User: A loop phenylalanine stands out in this site on the probable dihydroneopterin aldolase of Chlamydia pneumoniae. How does the starting minibinder meet it?

Target: MIAIERYQLIISKFRMWLFLGCSVEERHFKQPVLISVTFSYNEVPSACLSDKLSDACCYLEVTSLIEEIANTKPYALIEHLANELFDSLVISFGDKASKIDLEVEKERPPVPNLLNPIKFTISKELCPSPVLSA

Starting binder: GKAEKLQKNFNFLFFRMVQVFGDYYSANELMEEAKKIAKKMSDKEVEELRKAKDPEEGLKMMRKFGKYFKNVLKKVQ

A model of the two together, with the target as the first chain:
Amino acid sequence: MIAIERYQLIISKFRMWLFLGCSVEERHFKQPVLISVTFSYNEVPSACLSDKLSDACCYLEVTSLIEEIANTKPYALIEHLANELFDSLVISFGDKASKIDLEVEKERPPVPNLLNPIKFTISKELCPSPVLSA
Amino acid sequence: GKAEKLQKNFNFLFFRMVQVFGDYYSANELMEEAKKIAKKMSDKEVEELRKAKDPEEGLKMMRKFGKYFKNVLKKVQ
């Protein structure tokens, strides 16, 4: 077995109260939506060595961007909200990480017997192929 | 008809109660309570609840109608 080093910054279950969904009830009453973001690094990140904030993904900036995008409009589909968030995260932080994972959850689905939130996830590798470095 | 209106009031109450009380009760518990409340509240009273747009406002309005929401308000601070 090969041991693989993984460095990650994880923002877990950032809660917002949003209009999200297609039903009349969802269009007119806010519900709790949880946003989780994982930044993965293939090599030791500069922040690990420098202790400089400018070398890190600032999680205050990340959560502020999430709030800005999520409040742009009352989204109908969790998939579209996730896509808009993900595109913005890639634009703002994509040069600082090798992979970004996003999870969006409806925390309180009104579905009897459903024990866990409804989730949609997006994951993307951002690191250039080693072939390109020849 | 009556059944259609009762169903609409139930759907409305159930959704809002899940968003307001979700930290304290399961969706199954809130479904059963929403059924009871929908049978007791008038359409006019349910329409007043519609004015709230988020759980904080929703909780304040449900406290004003506390006689109907007494059972679920027990766990809320």
């Amino acid at each position: 077995m090969i041991a693989i080093e993984r460095y990650q910054l994880i923002i877990s279950k950032f809660r917002m109260w949003l209009f999200l969904g297609c039903s009349v009830e969802e269009r007119h009453f806010k519900q709790p939506v949880l946003i989780s973001v994982t930044f993965s690094y293939n090599e030791v990140p500069s922040a690990c060595l420098s202790d400089k904030l400018s070398d890190a993904c600032c999680y205050l900036e990340v959560t502020s961007l999430i709030e800005e995008i999520a409040n742009t409009k009352p989204y109908a589909l969790i998939e579209h909200l996730a896509n808009e968030l993900f595109d913005s995260l890639v634009i703002s932080f994509g040069d600082k990480a090798s992979k970004i994972d996003l999870e969006v959850e409806k925390e309180r689905p009104p579905v009897p017997n459903l024990l866990n939130p409804i989730k949609f996830t997006i994951s993307k590798e951002l690191c250039p192929s080693p072939v390109l470095s020849a | 008809g009556k059944a259609e209106k009762l169903q609409k009031n139930f759907n409305f109450l159930f959704f809002r109660m899940v968003q307001v009380f979700g930290d304290y009760y399961s969706a199954n518990e809130l479904m059963e309570e929403a059924k009871k409340i929908a049978k007791k509240m008038s359409d006019k009273e349910v329409e007043e609840l519609r004015k709230a747009k988020d759980p904080e406002e929703g909780l304040k309005m449900m406290r004003k109608f506390g006689k109907y929401f007494k059972n679920v308000l027990k766990k809320v601070q």

Reply: Every structure here, and every gain, loss or tie, is a computed estimate rather than a measurement. That residue, target Phe29, touches Phe15, Arg16, Gln19 and Val20 of the binder's first helix and Pro55 of its fourth. The binder's first two helices also meet the target loop from Glu107 to Asn113.

User: What happens with binder Phe12 to Leu, Glu32 to Lys and Gly58 to Ala?

Reply: This variant is a poorer predicted binder, so the start remains the incumbent, the best design so far. Leu12 settles against target Glu25 and Ala58 against target Phe29, while position 32 has no lasting contact. However, binder Val20 leaves Phe29, and binder Asn28 loses its hydrogen bond to the target's Asn113 backbone. Such losses may outweigh the gains.

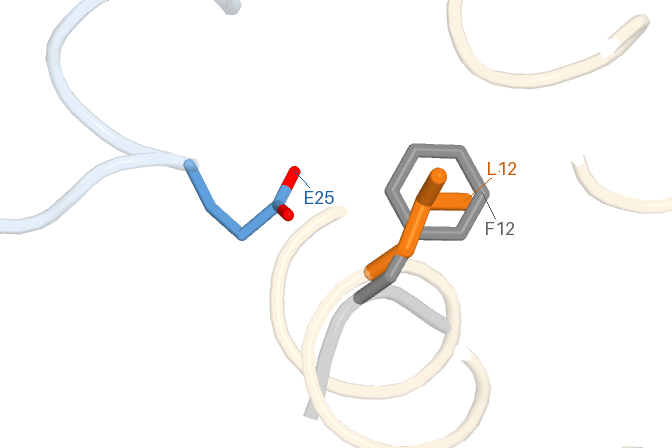
Binder Phe12 to Leu beside target Glu25, with the old side chain gray, the new one orange and the target blue. Here and below, any dashes link polar atoms that lie close in one sampled model; the description keeps to bonds found in a majority of the models.

User: And Arg16 to Ile with Lys53 to Ser?

Reply: The pair is expected to help and becomes the incumbent. Ile16 keeps the contact with target Phe29, where a nonpolar side chain may suit the ring better. Ser53, in a binder loop, retains the backbone hydrogen bond with target Lys30 and adds contact with target Phe19. Neither substitution can be credited alone.

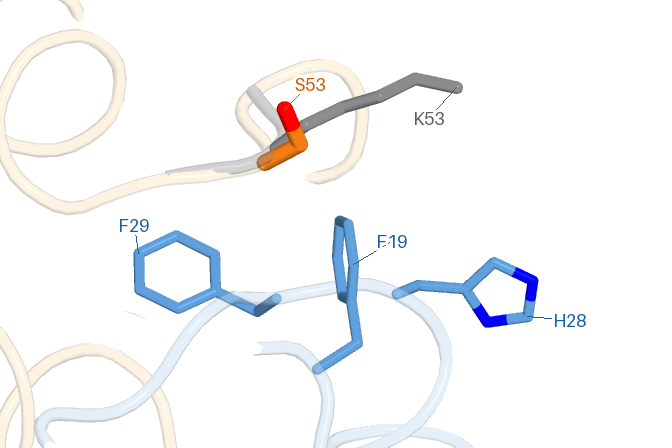
Binder Lys53 to Ser near target Phe19, His28 and Phe29.

User: What about Glu4 to Lys and Met31 to Gln?

Reply: Predicted binding is about unchanged, and the incumbent stays. Position 4 makes no steady contact, and in the second helix Gln31 rests on target Pro112 as methionine did.

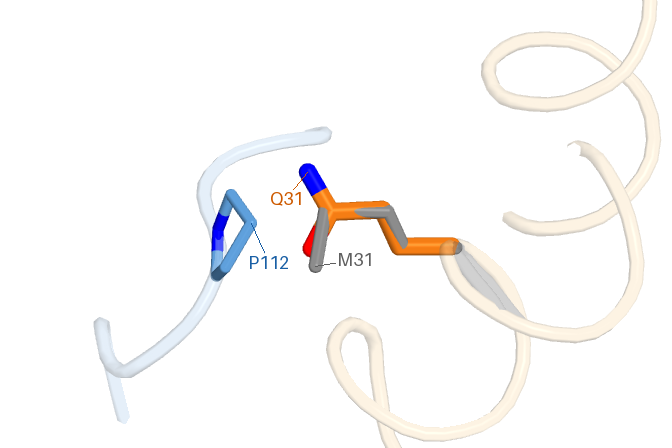
Binder Met31 to Gln beside target Pro112.

User: Phe14 to Tyr, Phe15 to Trp and Ser53 to Met?

Reply: Together they are predicted to diminish binding sharply and are dropped. Tyr14 keeps target Pro112 but loses Pro110. Trp15 gains target Gln31 and a hydrogen bond to the Glu25 backbone, but gives up Phe29. Met53 preserves serine's contacts, which suggests that the enlarged rings in the first helix fit poorly.

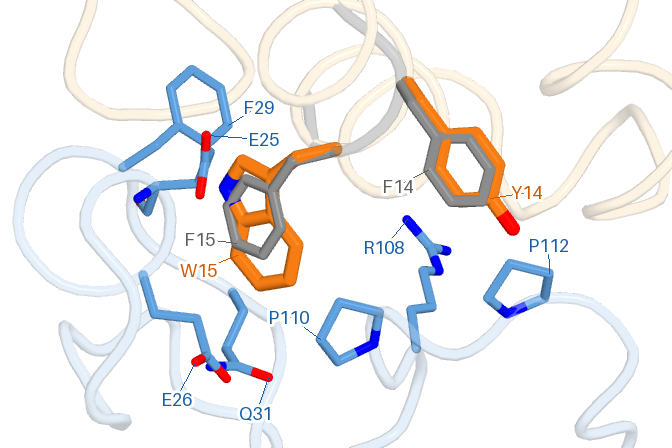
Binder Phe15 to Trp and Phe14 to Tyr among target Glu25, Phe29, Pro110 and Pro112.

User: How do Ser53 to Lys and Glu56 to Lys fare?

Reply: They score about level with the incumbent, which stands. Lys53 loses target Phe19 but keeps the backbone bond to Lys30, and position 56 has no stable partner. Since restoring lysine costs little here, Ile16 may explain the earlier gain.

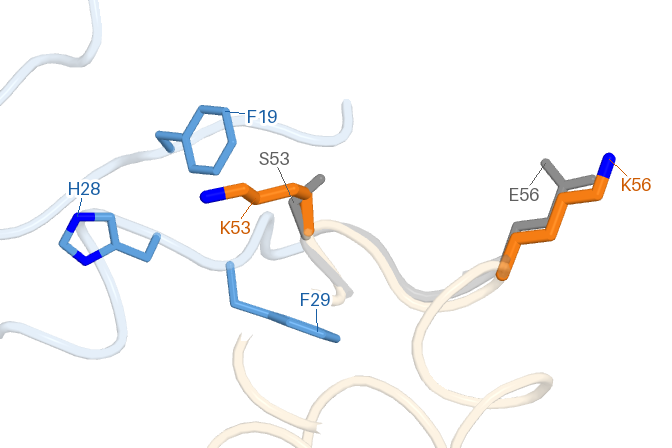
Binder Ser53 to Lys and Glu56 to Lys, with target Phe19, His28 and Phe29.

User: What does Phe15 to Leu do alone?

Reply: It is expected to hurt, so phenylalanine stays. Leucine still reaches target Glu25, Glu26 and Pro110, but not Phe29, and a new salt bridge from binder Arg50 to Glu25 does not compensate. Both leucine and tryptophan lose Phe29, so phenylalanine seems the best shape for spanning these residues.

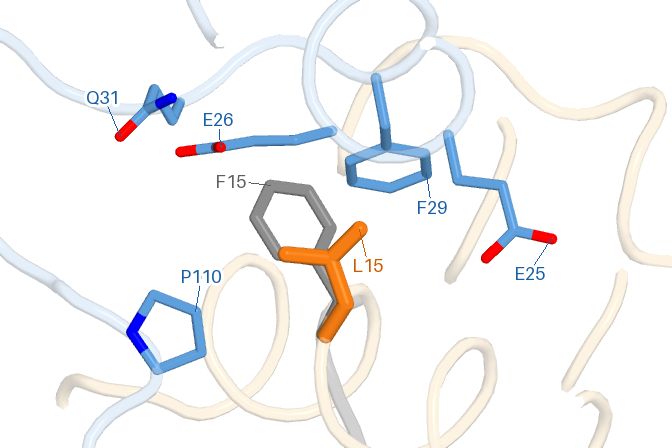
Binder Phe15 to Leu amid target Glu25, Glu26, Phe29 and Pro110.

User: Next, Phe12 to Leu, Met31 to Asp and Ala52 to Val?

Reply: This variant is a better predicted binder, and all three substitutions carry forward. In the binder loop, Ala52 only grazed target His28 and Phe29, whereas Val52 lies against Phe29. Asp31 keeps target Pro112, and position 12 still just brushes target Glu25. Valine's added nonpolar surface is a plausible cause, though it is not isolated.

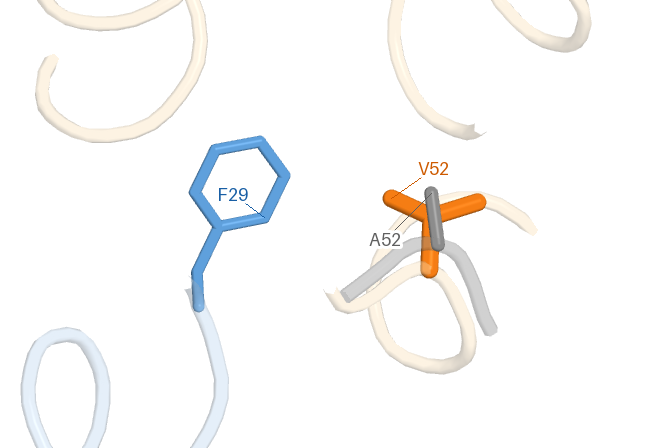
Binder Ala52 to Val beside target Phe29.

User: And Phe21 to Leu with Asp54 to Asn?

Reply: The prediction hardly moves, and neither is kept. Position 21 has no persistent target contact. Loop residue Asp54 leaned on target Lys30, while Asn54 only skims it and Phe29, so that contact appears dispensable.

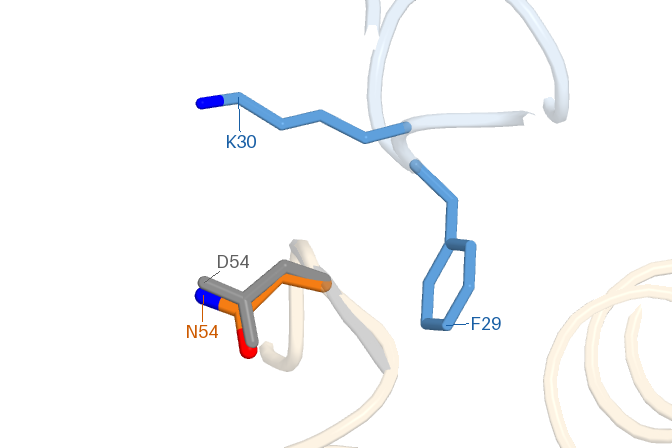
Binder Asp54 to Asn near target Phe29 and Lys30.

User: What of Gln19 to Leu and Ser53 to Gln?

Reply: The variant scores far below the incumbent and is discarded. It cannot be placed reliably on the target, so its contacts are unknown. Binder Gln19 had touched target Phe29 and Gln31 and hydrogen bonded to the Arg108 backbone. Leucine's side chain cannot make that bond, a likely explanation, although Gln53 may contribute.

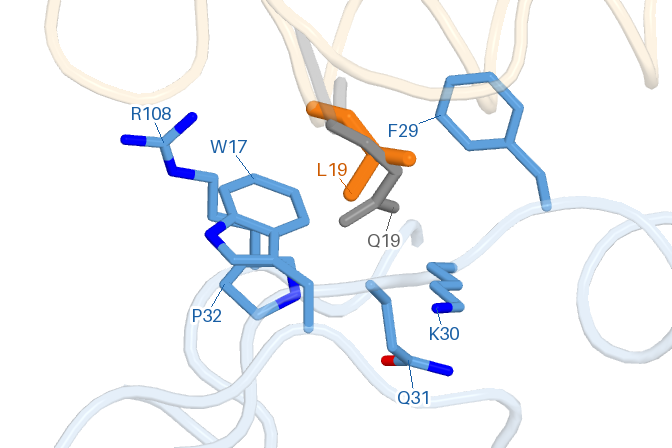
Binder Gln19 to Leu with target Phe29, Gln31 and Arg108.

User: Lys36 to Glu, Glu56 to Lys and Gly66 to Pro?

Reply: These are expected to be roughly neutral, leaving the incumbent in place. They sit in the second, fourth and fifth helices, and none holds a target contact before or after.

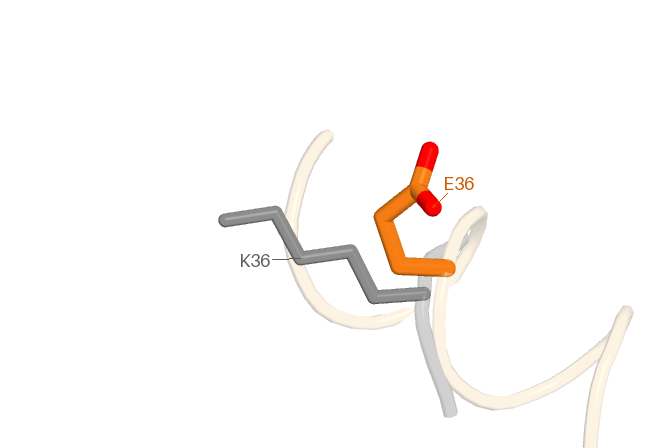
Binder Lys36 to Glu, with no target residue close enough to draw.

User: How about Ala27 to Val?

Reply: It is predicted to boost binding and joins the incumbent. Alanine, in the second helix, scarcely reached target Val111 and Pro112. Valine nestles against both and Pro110, although binder Asn28 slips off Pro112. This lone substitution earns the credit, probably by filling space against a nonpolar stretch of loop.

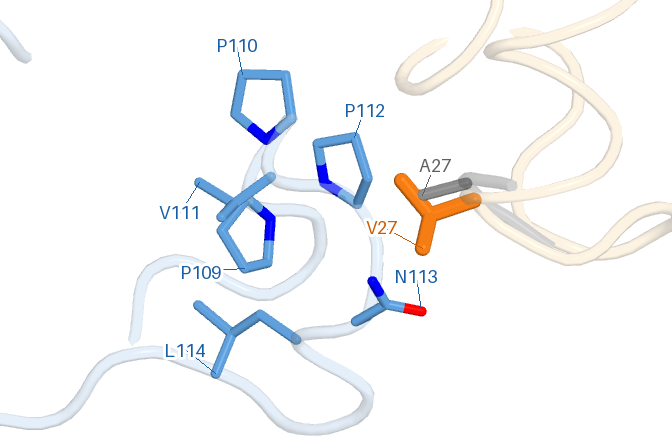
Binder Ala27 to Val beside target Pro110, Val111 and Pro112.

User: And Met17 to Leu with Ile37 to Leu?

Reply: Modelled binding stays much the same, so neither is adopted. These positions in the first and second helices do not steadily engage the target with either side chain.

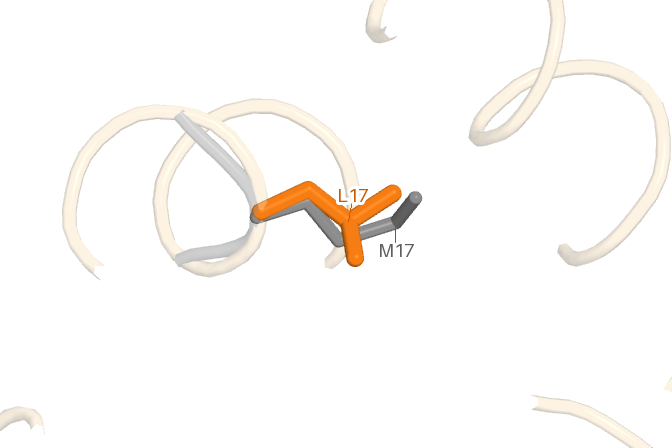
Binder Met17 to Leu, with no target residue within drawing range.

User: What follows from Val27 to Phe?

Reply: It makes a far poorer predicted binder, and valine stays. The ring meets target Arg108 instead of Pro110, Val111 and Pro112. Binder Phe14 also loses both prolines, and binder Val18 loses Pro110. Phenylalanine seems too bulky for this space, disrupting its neighbours' fit.

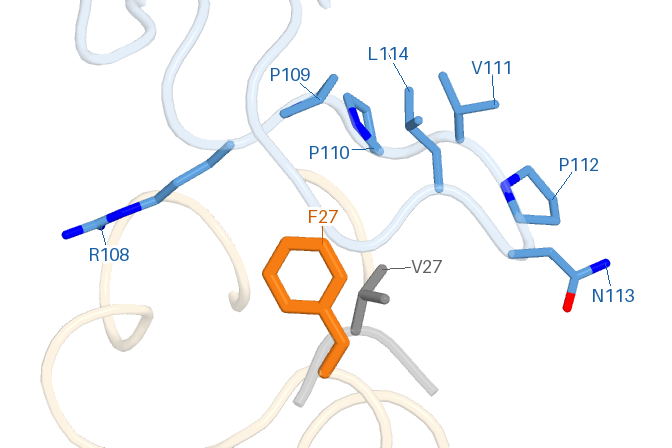
Binder Val27 to Phe along target Arg108 through Leu114.

User: Lys8 to Arg, Val52 to Leu and Ser53 to Lys?

Reply: The set is expected to hurt and is left behind. Arg8, in the first helix, just brushes target Glu25. Leu52 still meets target Phe29, and Lys53 this time keeps both target Phe19 and Lys30. The contacts do not explain the decline.

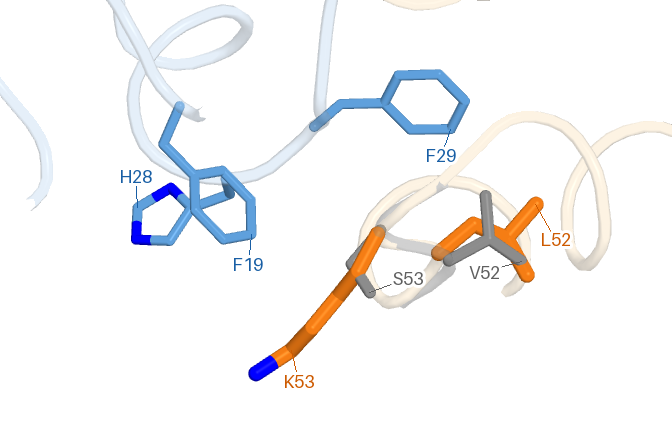
Binder Ser53 to Lys and Val52 to Leu near target Phe19, His28 and Phe29.

User: What about Val27 to Thr and Met61 to Ala?

Reply: This variant roughly ties with the incumbent, which is retained. Threonine only grazes target Pro109, Val111 and Pro112, and position 61 has no regular contact. Binder Val18 and Asn28 lose their packing against target Pro110 and Asn113, respectively. Threonine's valine-like size may be why it is tolerated despite the looser fit.

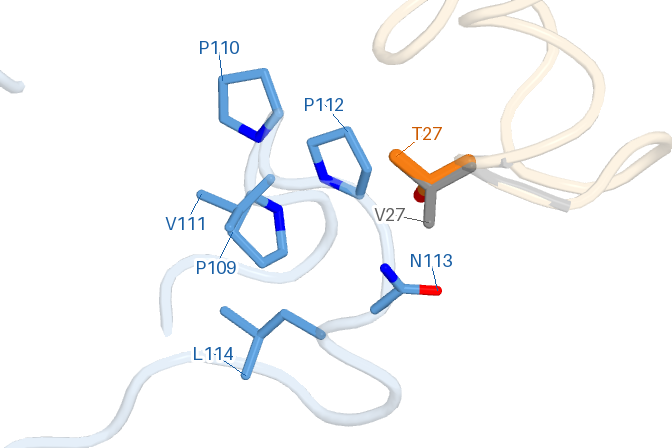
Binder Val27 to Thr along target Pro109 through Leu114.

User: And Ser53 to Arg?

Reply: Little change in binding is predicted, and serine stays. Arginine loses target Phe19 but preserves the backbone bond with Lys30, which needs no particular side chain. Target Pro112 meanwhile trades contact with binder Val27 for Asn28.

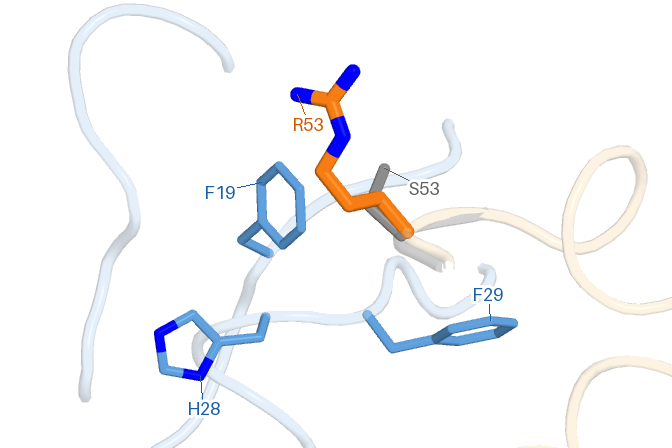
Binder Ser53 to Arg near target Phe19, His28 and Phe29.

User: How do Asp31 to Ala, Lys44 to Glu and Ser53 to Lys compare?

Reply: They score below the incumbent and are not kept. Ala31 barely reaches target Pro112, Lys53 loses target Phe19, and binder Val18 leaves target Pro110. Position 44, in the third helix, has no steady partner. Methionine, glutamine and aspartate at 31 all reached Pro112, so alanine may be too short, though the effects cannot be separated.

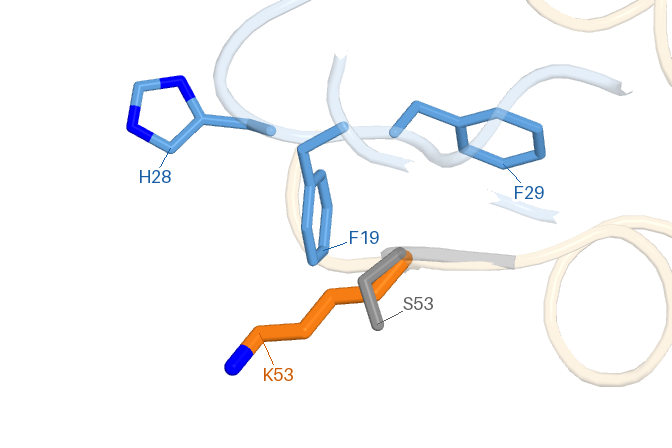
Binder Ser53 to Lys beside target Phe19, His28 and Phe29.

User: What does Asn11 to His do?

Reply: It is predicted to diminish binding, so asparagine remains. Either residue at this first-helix position only skims target Glu25. Binder Val18 and Asn28 lose their packing against target Pro110 and Asn113, but the neutral Thr27 variant shared those losses, so the cause is unclear.

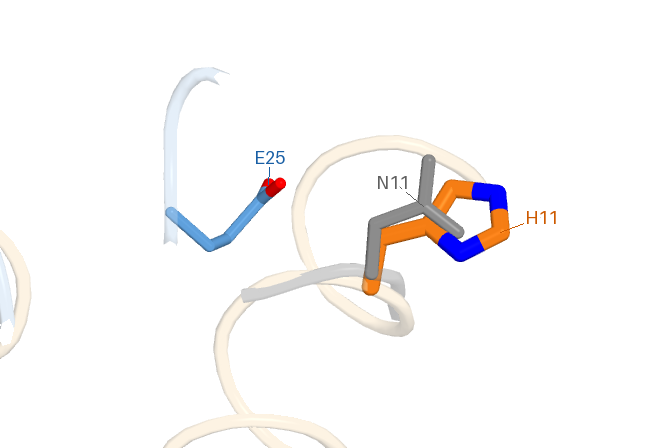
Binder Asn11 to His beside target Glu25.

User: Which design is best overall?

Reply: The incumbent, a far better predicted binder than the start, with a confidently modelled interface. It carries Phe12 to Leu, Arg16 to Ile, Ala27 to Val, Met31 to Asp, Ala52 to Val and Lys53 to Ser.

Final binder: GKAEKLQKNFNLLFFIMVQVFGDYYSVNELDEEAKKIAKKMSDKEVEELRKVSDPEEGLKMMRKFGKYFKNVLKKVQ

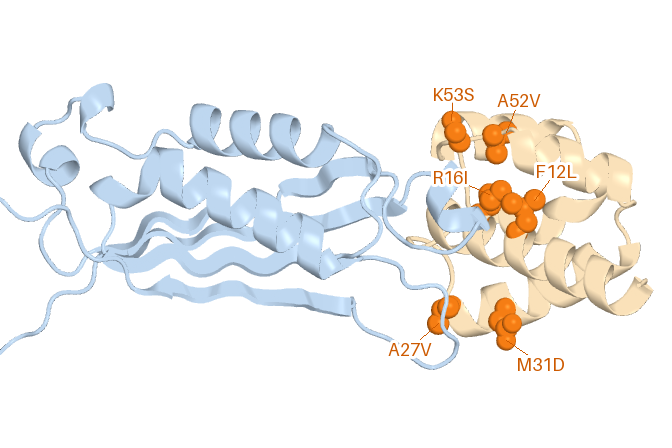
The final complex, with the target pale blue, the binder pale orange and side chains that differ from the start as orange spheres.

User: So what does this target want from a binder?

Reply: The predictions favor closely fitted nonpolar side chains on two patches. Around target Phe29, these are binder Phe15, Ile16, Val52 and Pro55. Along target Pro110 to Pro112, they are binder Phe14, Val18 and a small branched residue at 27, with position 31 long enough to reach Pro112.

The favored design also keeps polar links: binder Gln19 hydrogen bonds with target Arg108, binder Asp23 forms a salt bridge with that arginine, and binder Asn28 hydrogen bonds with target Asn113. Position 53 holds target Lys30 through its backbone and accepts several side chains. Binder Val18, Asp23, Asn28 and Pro55 are never varied, so their roles rest on contacts alone.

The predictions disfavor a bulky ring at 27, leucine at 15 and histidine at 11. Less certainly, since they come with other substitutions, they also argue against larger aromatics at 14 and 15, leucine at 19 and alanine at 31.